Mutations in a nanobody designed against Xanthomonadales pilin

The target was pilin from Xanthomonadales: MALQREIDMNLRNKWLAGFAIWAMFASAGAMAAVNANEMHVALTSLKLALAKIGVANAILSNPTPPSSNAEARLAAPNQLGSQEIDSILVSAGGVINVYLSQAVGVGNGIVQLVPKVVTDKDGKKGVQYTCYSPNIPDIATAAPECTYHPAVK

The starting nanobody, numbered sequentially rather than by an antibody scheme, was: QVQLQESGGGLVQPGGSLRLSCTASESHKGNHIPGWYRQISGKERELVARIQRNGGSPDYSDSVKGRFTITRDNTKNTVYLQMNSLKRGDTAVYYCNAFELTPNLVWEIWGQGTQVTVSS

Here is the predicted structure of the unmutated complex.
């Protein structure tokens, strides 16, 4: 009687452990698709608009582009988040790195906005941002203005 | 296109005060950082004051800190620069700026400027 109970408990524990591992992998695979609505909300957010303006102001006011949030006179990266955005980080060259939350439907998704100074025919200055993702291959289906550009090459 | 109009400049004695106004022709969709700059004759344009939209305190140049105050009235699309304890070195053309955001482009917009003269 004691041996049968110990065997029965061992078999039940094996099944539960195997089931938990399998369920965890299946859940990760189901979240691969980009949510176009949440991506649009992220890319049109007020926090990202403030980052674009802050970087543009810094680029047009200084001989070198900003390389941090502080140099762009922005709040710290984790204070620029929203439901769709975990953080916004300014890096070298004034690049705006948007670390997307899981609400967008991809794990650890990144969008990069690369600034370039432009001048119109009347001499008015601006900053144009080109949108890339290093790790969202189907980004253009959710954000047609963005291009998938893996970090190598 | 947004246009900016500065006003409130003029001639003032040392120690006097002026209030500059900058009015936008249309509302920016909450996506600009209002600022004041000045150009002293023979020098490059320099920052005077800037409102921060990240919740931080306004940014002032060291030469005006404690004497100038930037404020905003959203109901009038207007930004003010209160200038107290004016000195002869504050004589300049004062410009406001703003930024007009479109999805992939930020334009820098300048006003035409208003003259402030601190003399005798």
């Amino acid at each position: 009687m004691a041996l049968q109970r110990e065997i029965d408990m061992n078999l039940r524990n094996k099944w539960l452990a195997g089931f938990a591992i399998w369920a965890m992998f299946a859940s990760a695979g189901a979240m691969a698709a980009v949510n176009a609505n949440e991506m649009h909300v992220a890319l049109t957010s007020l926090k990202l608009a403030l980052a674009k303006i802050g970087v543009a102001n810094a680029i047009l006011s200084n001989p070198t582009p900003p390389s941090s949030n502080a140099e762009a006179r922005l709040a710290a990266p984790n204070q620029l988040g929203s439901q769709e955005i975990d953080s916004i980080l300014v890096s070298a060259g004034g690049v705006i790195n948007v670390y997307l939350s899981q609400a967008v439907g991809v794990g650890n998704g990144i969008v990069q906005l690369v600034p370039k100074v432009v001048t119109d025919k009347d001499g008015k200055k601006g900053v144009q941002y080109t949108c890339y993702s290093p790790n969202i291959p189907d980004i253009a289906t959710a954000a047609p203005e963005c291009t998938y550009h893996p970090a190598v090459k | 296109q947004v246009q900016l109009q500065e006003s409130g400049g003029g001639l003032v004695q040392p120690g006097g005060s002026l209030r500059l106004s900058c009015t936008a022709s249309e509302s920016h969709k909450g996506n600009h950082i209002p600022g004041w700059y000045r150009q002293i004759s023979g020098k490059e344009r320099e920052l005077v004051a800037r409102i921060q939209r990240n919740g931080g305190s306004p940014d002032y140049s060291d030469s005006v800190k404690g004497r100038f105050t930037i404020t905003r009235d959203n109901t009038k699309n207007t930004v003010y620069l209160q200038m107290n304890s004016l000195k002869r070195g504050d004589t300049a053309v004062y410009y406001c700026n703003a930024f007009e955001l479109t999805p992939n482009l930020v334009w820098e917009i300048w006003g035409q400027g208003t003259q402030v003269t601190v003399s005798s």

All structures, and all gains or losses in binding, were computed rather than measured.

The first variant carried N31→F/V106→R/W107→E. In the starting design, which served as the reference, N31 of CDR1 grazed pilin I53. In CDR3, V106 rested against pilin K52, I53 and A56 and paired its backbone with V127, while W107 covered pilin V118, D120 and K124 through G126. Predicted affinity decreased sharply. The variant could not be placed reliably on the target, leaving its contacts unknown. Putting charges at two well-packed hydrophobic positions was a likely cause, although no mutation was tested separately.

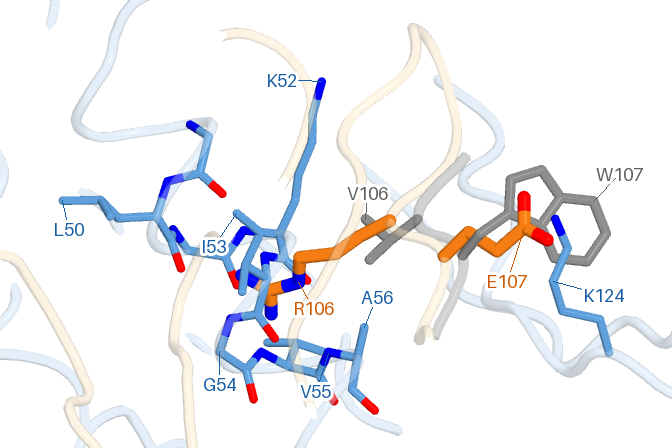
V106→R/W107→E laid onto the earlier pose near pilin K52, I53, A56 and K124, with old side chains gray, new ones orange and target residues blue. The close-ups each come from a single predicted structure, whose polar contacts are dashed; a bond that most other predictions lack is treated as absent in the text.

R53→K exchanged a CDR2 arginine that lay against pilin L50. Predicted affinity was essentially unchanged, and the reference stayed. Lysine also lay against L50, suggesting that the aliphatic stem of either residue could supply this contact.

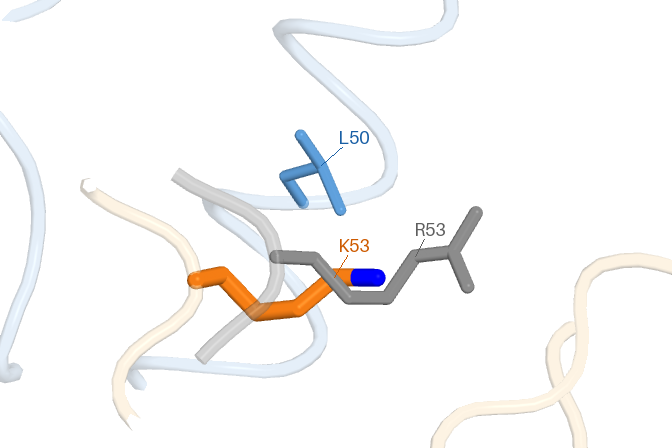
R53→K beside pilin L50.

L105→F/W107→R altered CDR3, where L105 touched pilin V127 and Q128 and W107 covered the patch around V118 and G126. The result was a large decrease in predicted affinity. F105 kept the leucine's contacts and added pilin V118 and G126, while R107 formed a salt bridge with pilin D120 but lost the tryptophan's packing. An ion pair was probably a poor substitute for the broad indole surface, though F105 may have shared the blame.

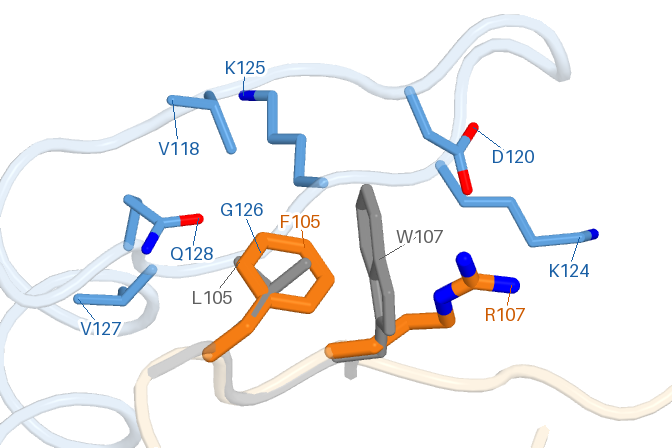
L105→F/W107→R against pilin V118, D120 and K124 through Q128.

Next came L101→S/E108→R/I109→S in CDR3. L101 contacted pilin A49 and K52, E108 leaned on L60 and paired its backbone with K125, and I109 only brushed K124. Predicted affinity held about level, and the mutations were not kept. S101 had no stable contact, but R108 preserved the glutamate's interactions and added a hydrogen bond to the pilin L60 backbone, and S109 hydrogen-bonded to pilin K124. The new polar contacts may have offset the lost packing.

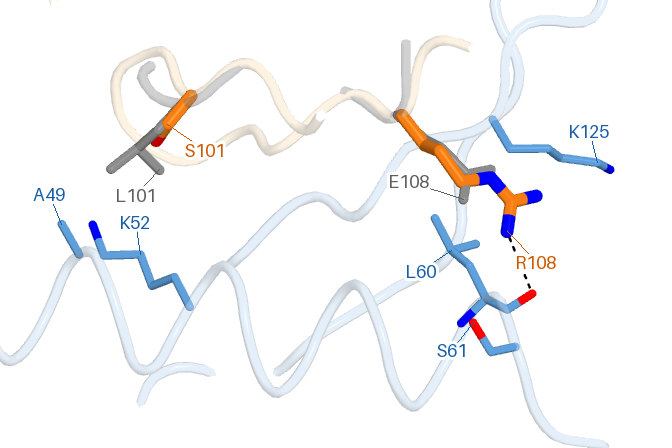
L101→S/E108→R with pilin A49, K52, L60, S61 and K125.

P103→G replaced a CDR3 proline whose backbone hydrogen-bonded to pilin K52. Predicted affinity increased, and this variant became the reference. Glycine kept that bond, while neighboring N104 gained hydrogen bonds to pilin K52 and Q128 and packing against Y129. The binder's L105 lost touch with pilin V127. Removing the proline ring's constraint probably let the loop settle better around N104.

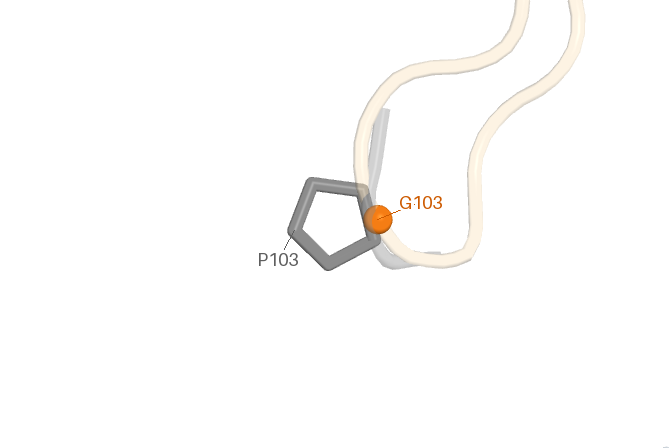
P103→G, with no pilin residue near enough to be drawn.

In F99→L/N104→S, the CDR3 phenylalanine had rested on pilin I53 and N57, and the asparagine had hydrogen-bonded to pilin K52, Q128 and Y129. The pair decreased predicted affinity. L99 reached the same helical residues, and S104 still bonded to Q128 and Y129 but no longer to K52. The smaller surface of leucine, the shorter reach of serine, or both could have been responsible.

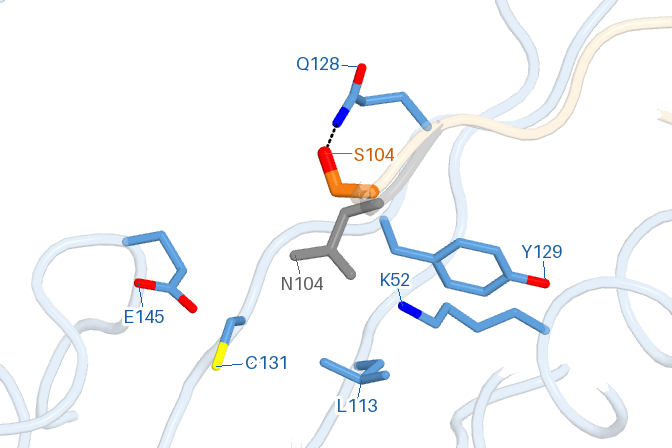
N104→S among pilin residues including K52, Q128 and Y129.

H28→T changed a CDR1 residue that had no lasting contact with pilin. There was no appreciable shift in predicted affinity, so histidine was retained. Threonine did not engage the target either, as expected for a position outside the interface.

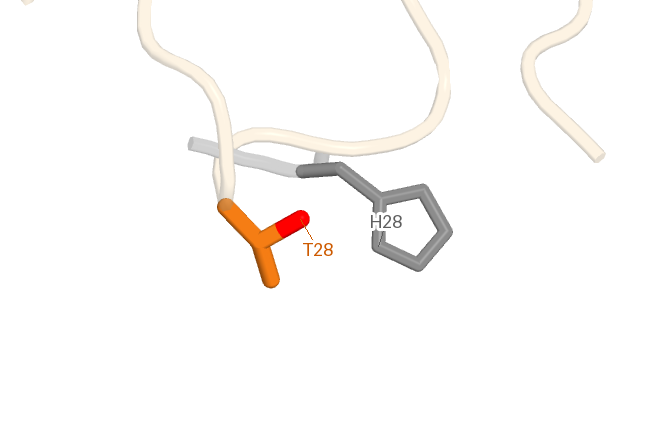
H28→T, with no pilin residue within drawing range.

F99→R/G103→N/E108→R involved three CDR3 positions. F99 sat on pilin I53 and N57, the G103 backbone bonded to K52, and E108 met L60 and the K125 backbone. Predicted affinity decreased steeply, and no dependable model of the complex emerged. Because R108 had been tolerated in an earlier combination, suspicion fell more on R99, which put a charge where an aromatic ring had met the helix. An effect of N103 could not be excluded.

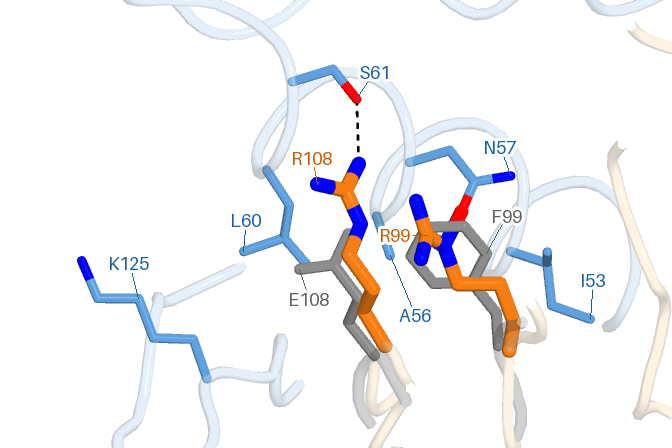
F99→R/E108→R near pilin I53, N57, L60 and K125.

Q52→H/P58→L lay in CDR2, where Q52 hydrogen-bonded to pilin R73 and P58 made no consistent contact. An increase in predicted affinity made this the new reference. H52 lay against R73, and L58 stayed off the target. Elsewhere, binder H32 and V106 gained packing on pilin I53, as did binder I33 on pilin N57, while binder R50 lost its close approach to R73. Histidine packing, less repulsion between the arginines or a backbone freed from proline could each have helped, although the arginines had also separated in F99→L/N104→S without a net benefit.

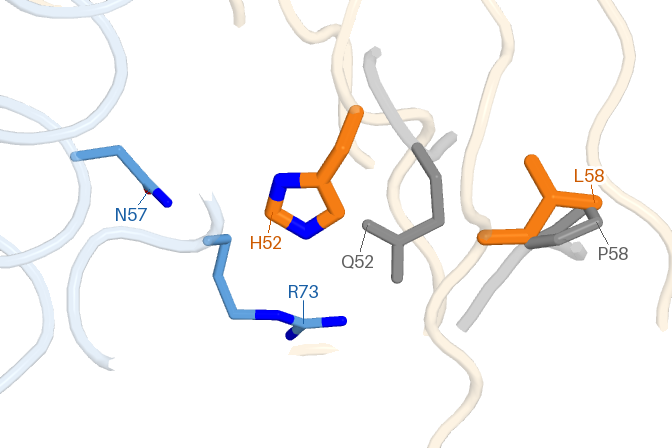
Q52→H/P58→L near pilin N57 and R73, with the old binder laid onto the new pose.

H32→Y enlarged the CDR1 histidine that now rested on pilin I53. Predicted affinity decreased. Tyrosine only skimmed I53, and the binder's adjacent I33 lost its contact with pilin N57. The larger ring apparently fitted this spot on the helix less well and disturbed its neighbor.

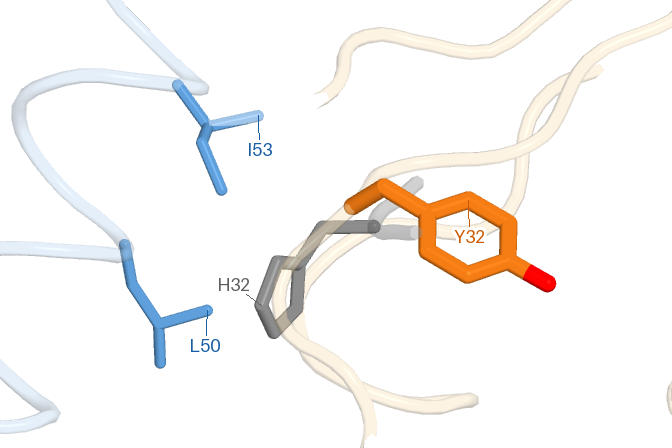
H32→Y beside pilin L50 and I53.

R53→L/G103→E/L105→V spanned CDR2 and CDR3. In the reference, R53 no longer held a stable contact, the G103 backbone bonded to pilin K52, and L105 touched pilin Q128. Predicted affinity increased, and all three mutations passed into the reference. The binder's L53 packed against pilin L50 and I53, V105 stayed on Q128, and E103 had no persistent partner. Binder S57 gained a hydrogen bond to pilin R73, while some CDR3 contacts lapsed, including that of F99 with pilin I53. Matching leucine to a hydrophobic patch on the helix was the most plausible benefit, but its contribution was not isolated.

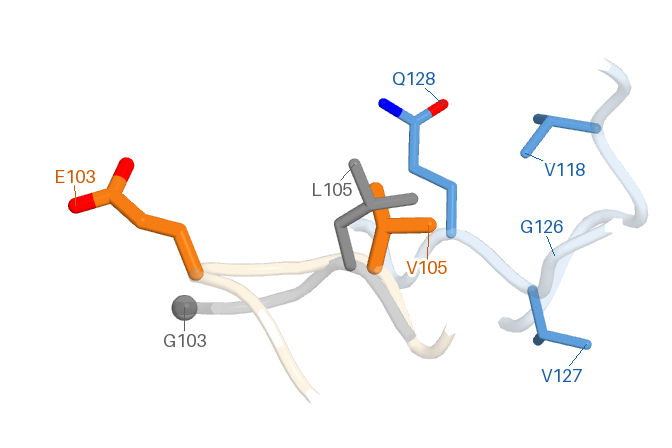
G103→E/L105→V with pilin V118, G126, V127 and Q128.

H32→Y/N104→S changed the histidine on pilin I53 together with the asparagine whose backbone paired with pilin Y129. This combination decreased predicted affinity. Both new residues kept those contacts, but binder I33 came away from pilin I53 and N57, and binder S57 lost its bond to R73. The cost therefore seemed indirect, and the disturbance of I33 resembled that seen with tyrosine alone.

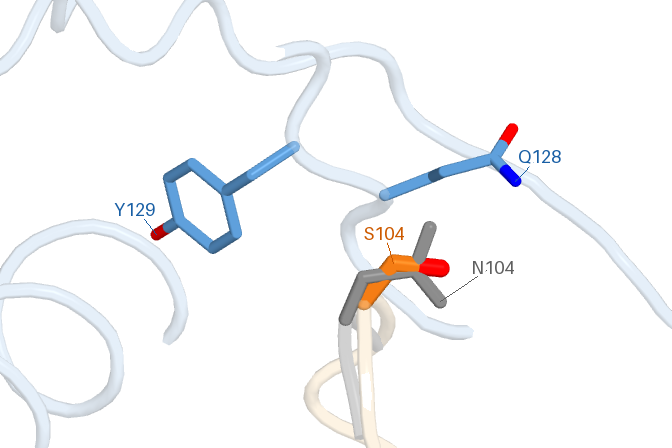
N104→S next to pilin Q128 and Y129.

Another variant combined H32→Y/F99→L, at residues that touched pilin I53 and N57, respectively. A decrease in predicted affinity followed. L99 remained on N57, but Y32 found no stable contact, and binder H52 lost a hydrogen bond to pilin R73. Tyrosine had been unfavorable by itself and could have explained the result, which left the effect of leucine uncertain.

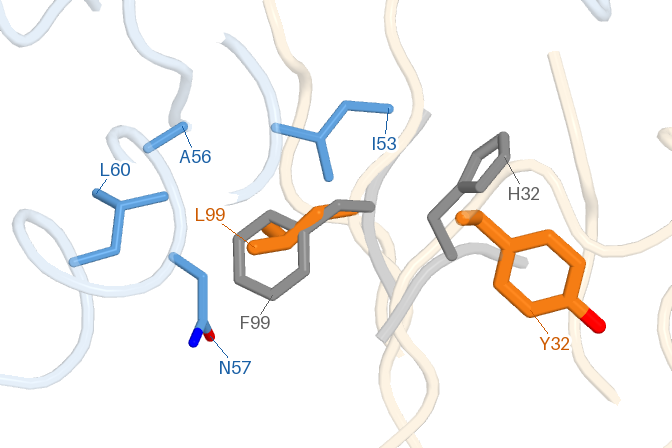
H32→Y/F99→L along pilin I53, A56, N57 and L60.

V105→I added a carbon to the CDR3 side chain resting on pilin Q128. Predicted affinity remained much the same, and valine was kept. Isoleucine made the same contact, while binder L101 gained packing on pilin K52 and N104 gained a hydrogen bond to the pilin Y129 backbone. The position seemed to accommodate either branched side chain.

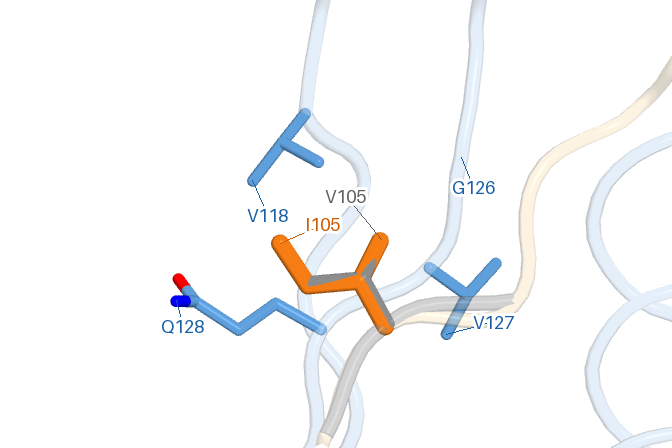
V105→I near pilin V118 and G126 through Q128.

I33→V/F99→P altered residues facing the pilin helix, where I33 met I53 and N57 and F99 met N57. Predicted affinity decreased greatly. Both replacements touched pilin I53 but neither reached N57, and binder H32 lost its packing on I53. The shorter side chains probably left the helix poorly covered, and proline may also have distorted the base of CDR3.

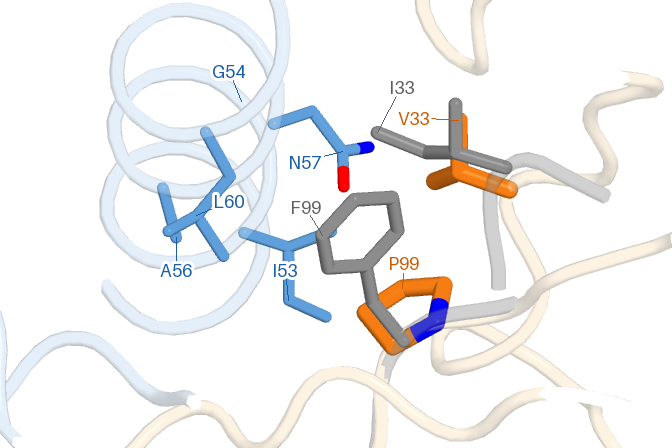
I33→V/F99→P facing pilin I53, G54, A56, N57 and L60.

F99→V/L101→I exchanged the phenylalanine on pilin N57 and the leucine on pilin A49 and I53. The variant showed a large decrease in predicted affinity. I101 preserved the leucine's contacts, whereas V99 touched I53 instead of N57. Binder H32 lost its packing and H52 its hydrogen bond to pilin R73, and new contacts elsewhere, such as binder R50 with pilin S61, did not compensate. Loss of the aromatic ring was the likelier cause, though the mutations were not separated.

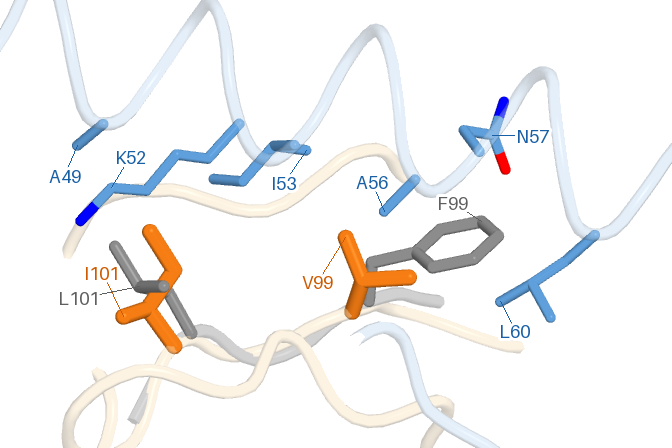
F99→V/L101→I with pilin residues including A49, I53 and N57.

N54→K lengthened a CDR2 residue that lay against pilin L74. Predicted affinity barely moved, and the reference stood. Lysine reached pilin A75 as well as L74, but the added loop contact apparently contributed little.

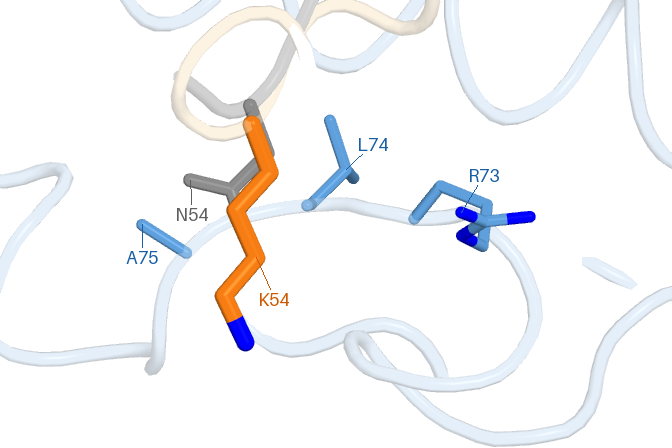
N54→K beside pilin R73, L74 and A75.

The best design overall carried Q52→H/R53→L/P58→L/P103→E/L105→V, with a confidently modelled interface and a large increase in predicted affinity over the start: QVQLQESGGGLVQPGGSLRLSCTASESHKGNHIPGWYRQISGKERELVARIHLNGGSLDYSDSVKGRFTITRDNTKNTVYLQMNSLKRGDTAVYYCNAFELTENVVWEIWGQGTQVTVSS

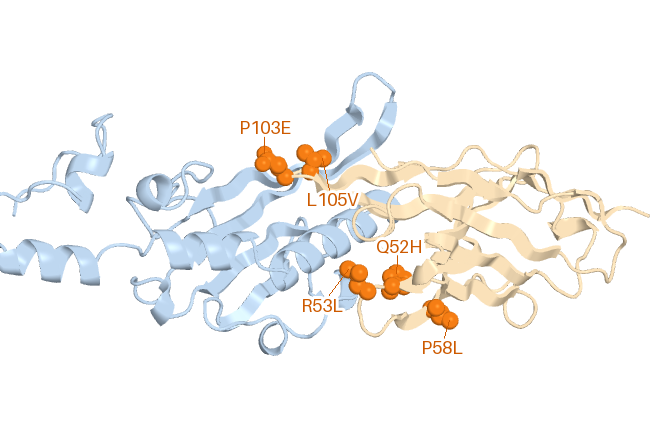
The whole final complex, with pilin pale blue, the nanobody pale orange and side chains that differ from the start as orange spheres.

The predictions favored a binder whose CDR3 ran along the pilin strand, with the backbones of N104, V106 and E108 paired to pilin Y129, V127 and K125. Hydrophobic side chains accompanied this pairing: a compact V106 against the helix and a broad, aromatic W107 over the patch around pilin V118 and G126. The helical face around pilin L50, I53 and N57 was best covered by histidine at binder position 32, aliphatic residues at 33 and 53, and phenylalanine at 99. Pilin R73 was met by polar partners, with hydrogen bonds from binder H52 and S57 and a salt bridge from D59. Binder positions 28, 54 and 105 tolerated the single mutations tried, and 103 did better with glycine than proline before ending as glutamate.

The predictions argued against tyrosine at binder position 32. They also disfavored charged residues at 106 or 107, serine at 104, and every smaller or charged replacement tried for F99, although these were seen only alongside other mutations.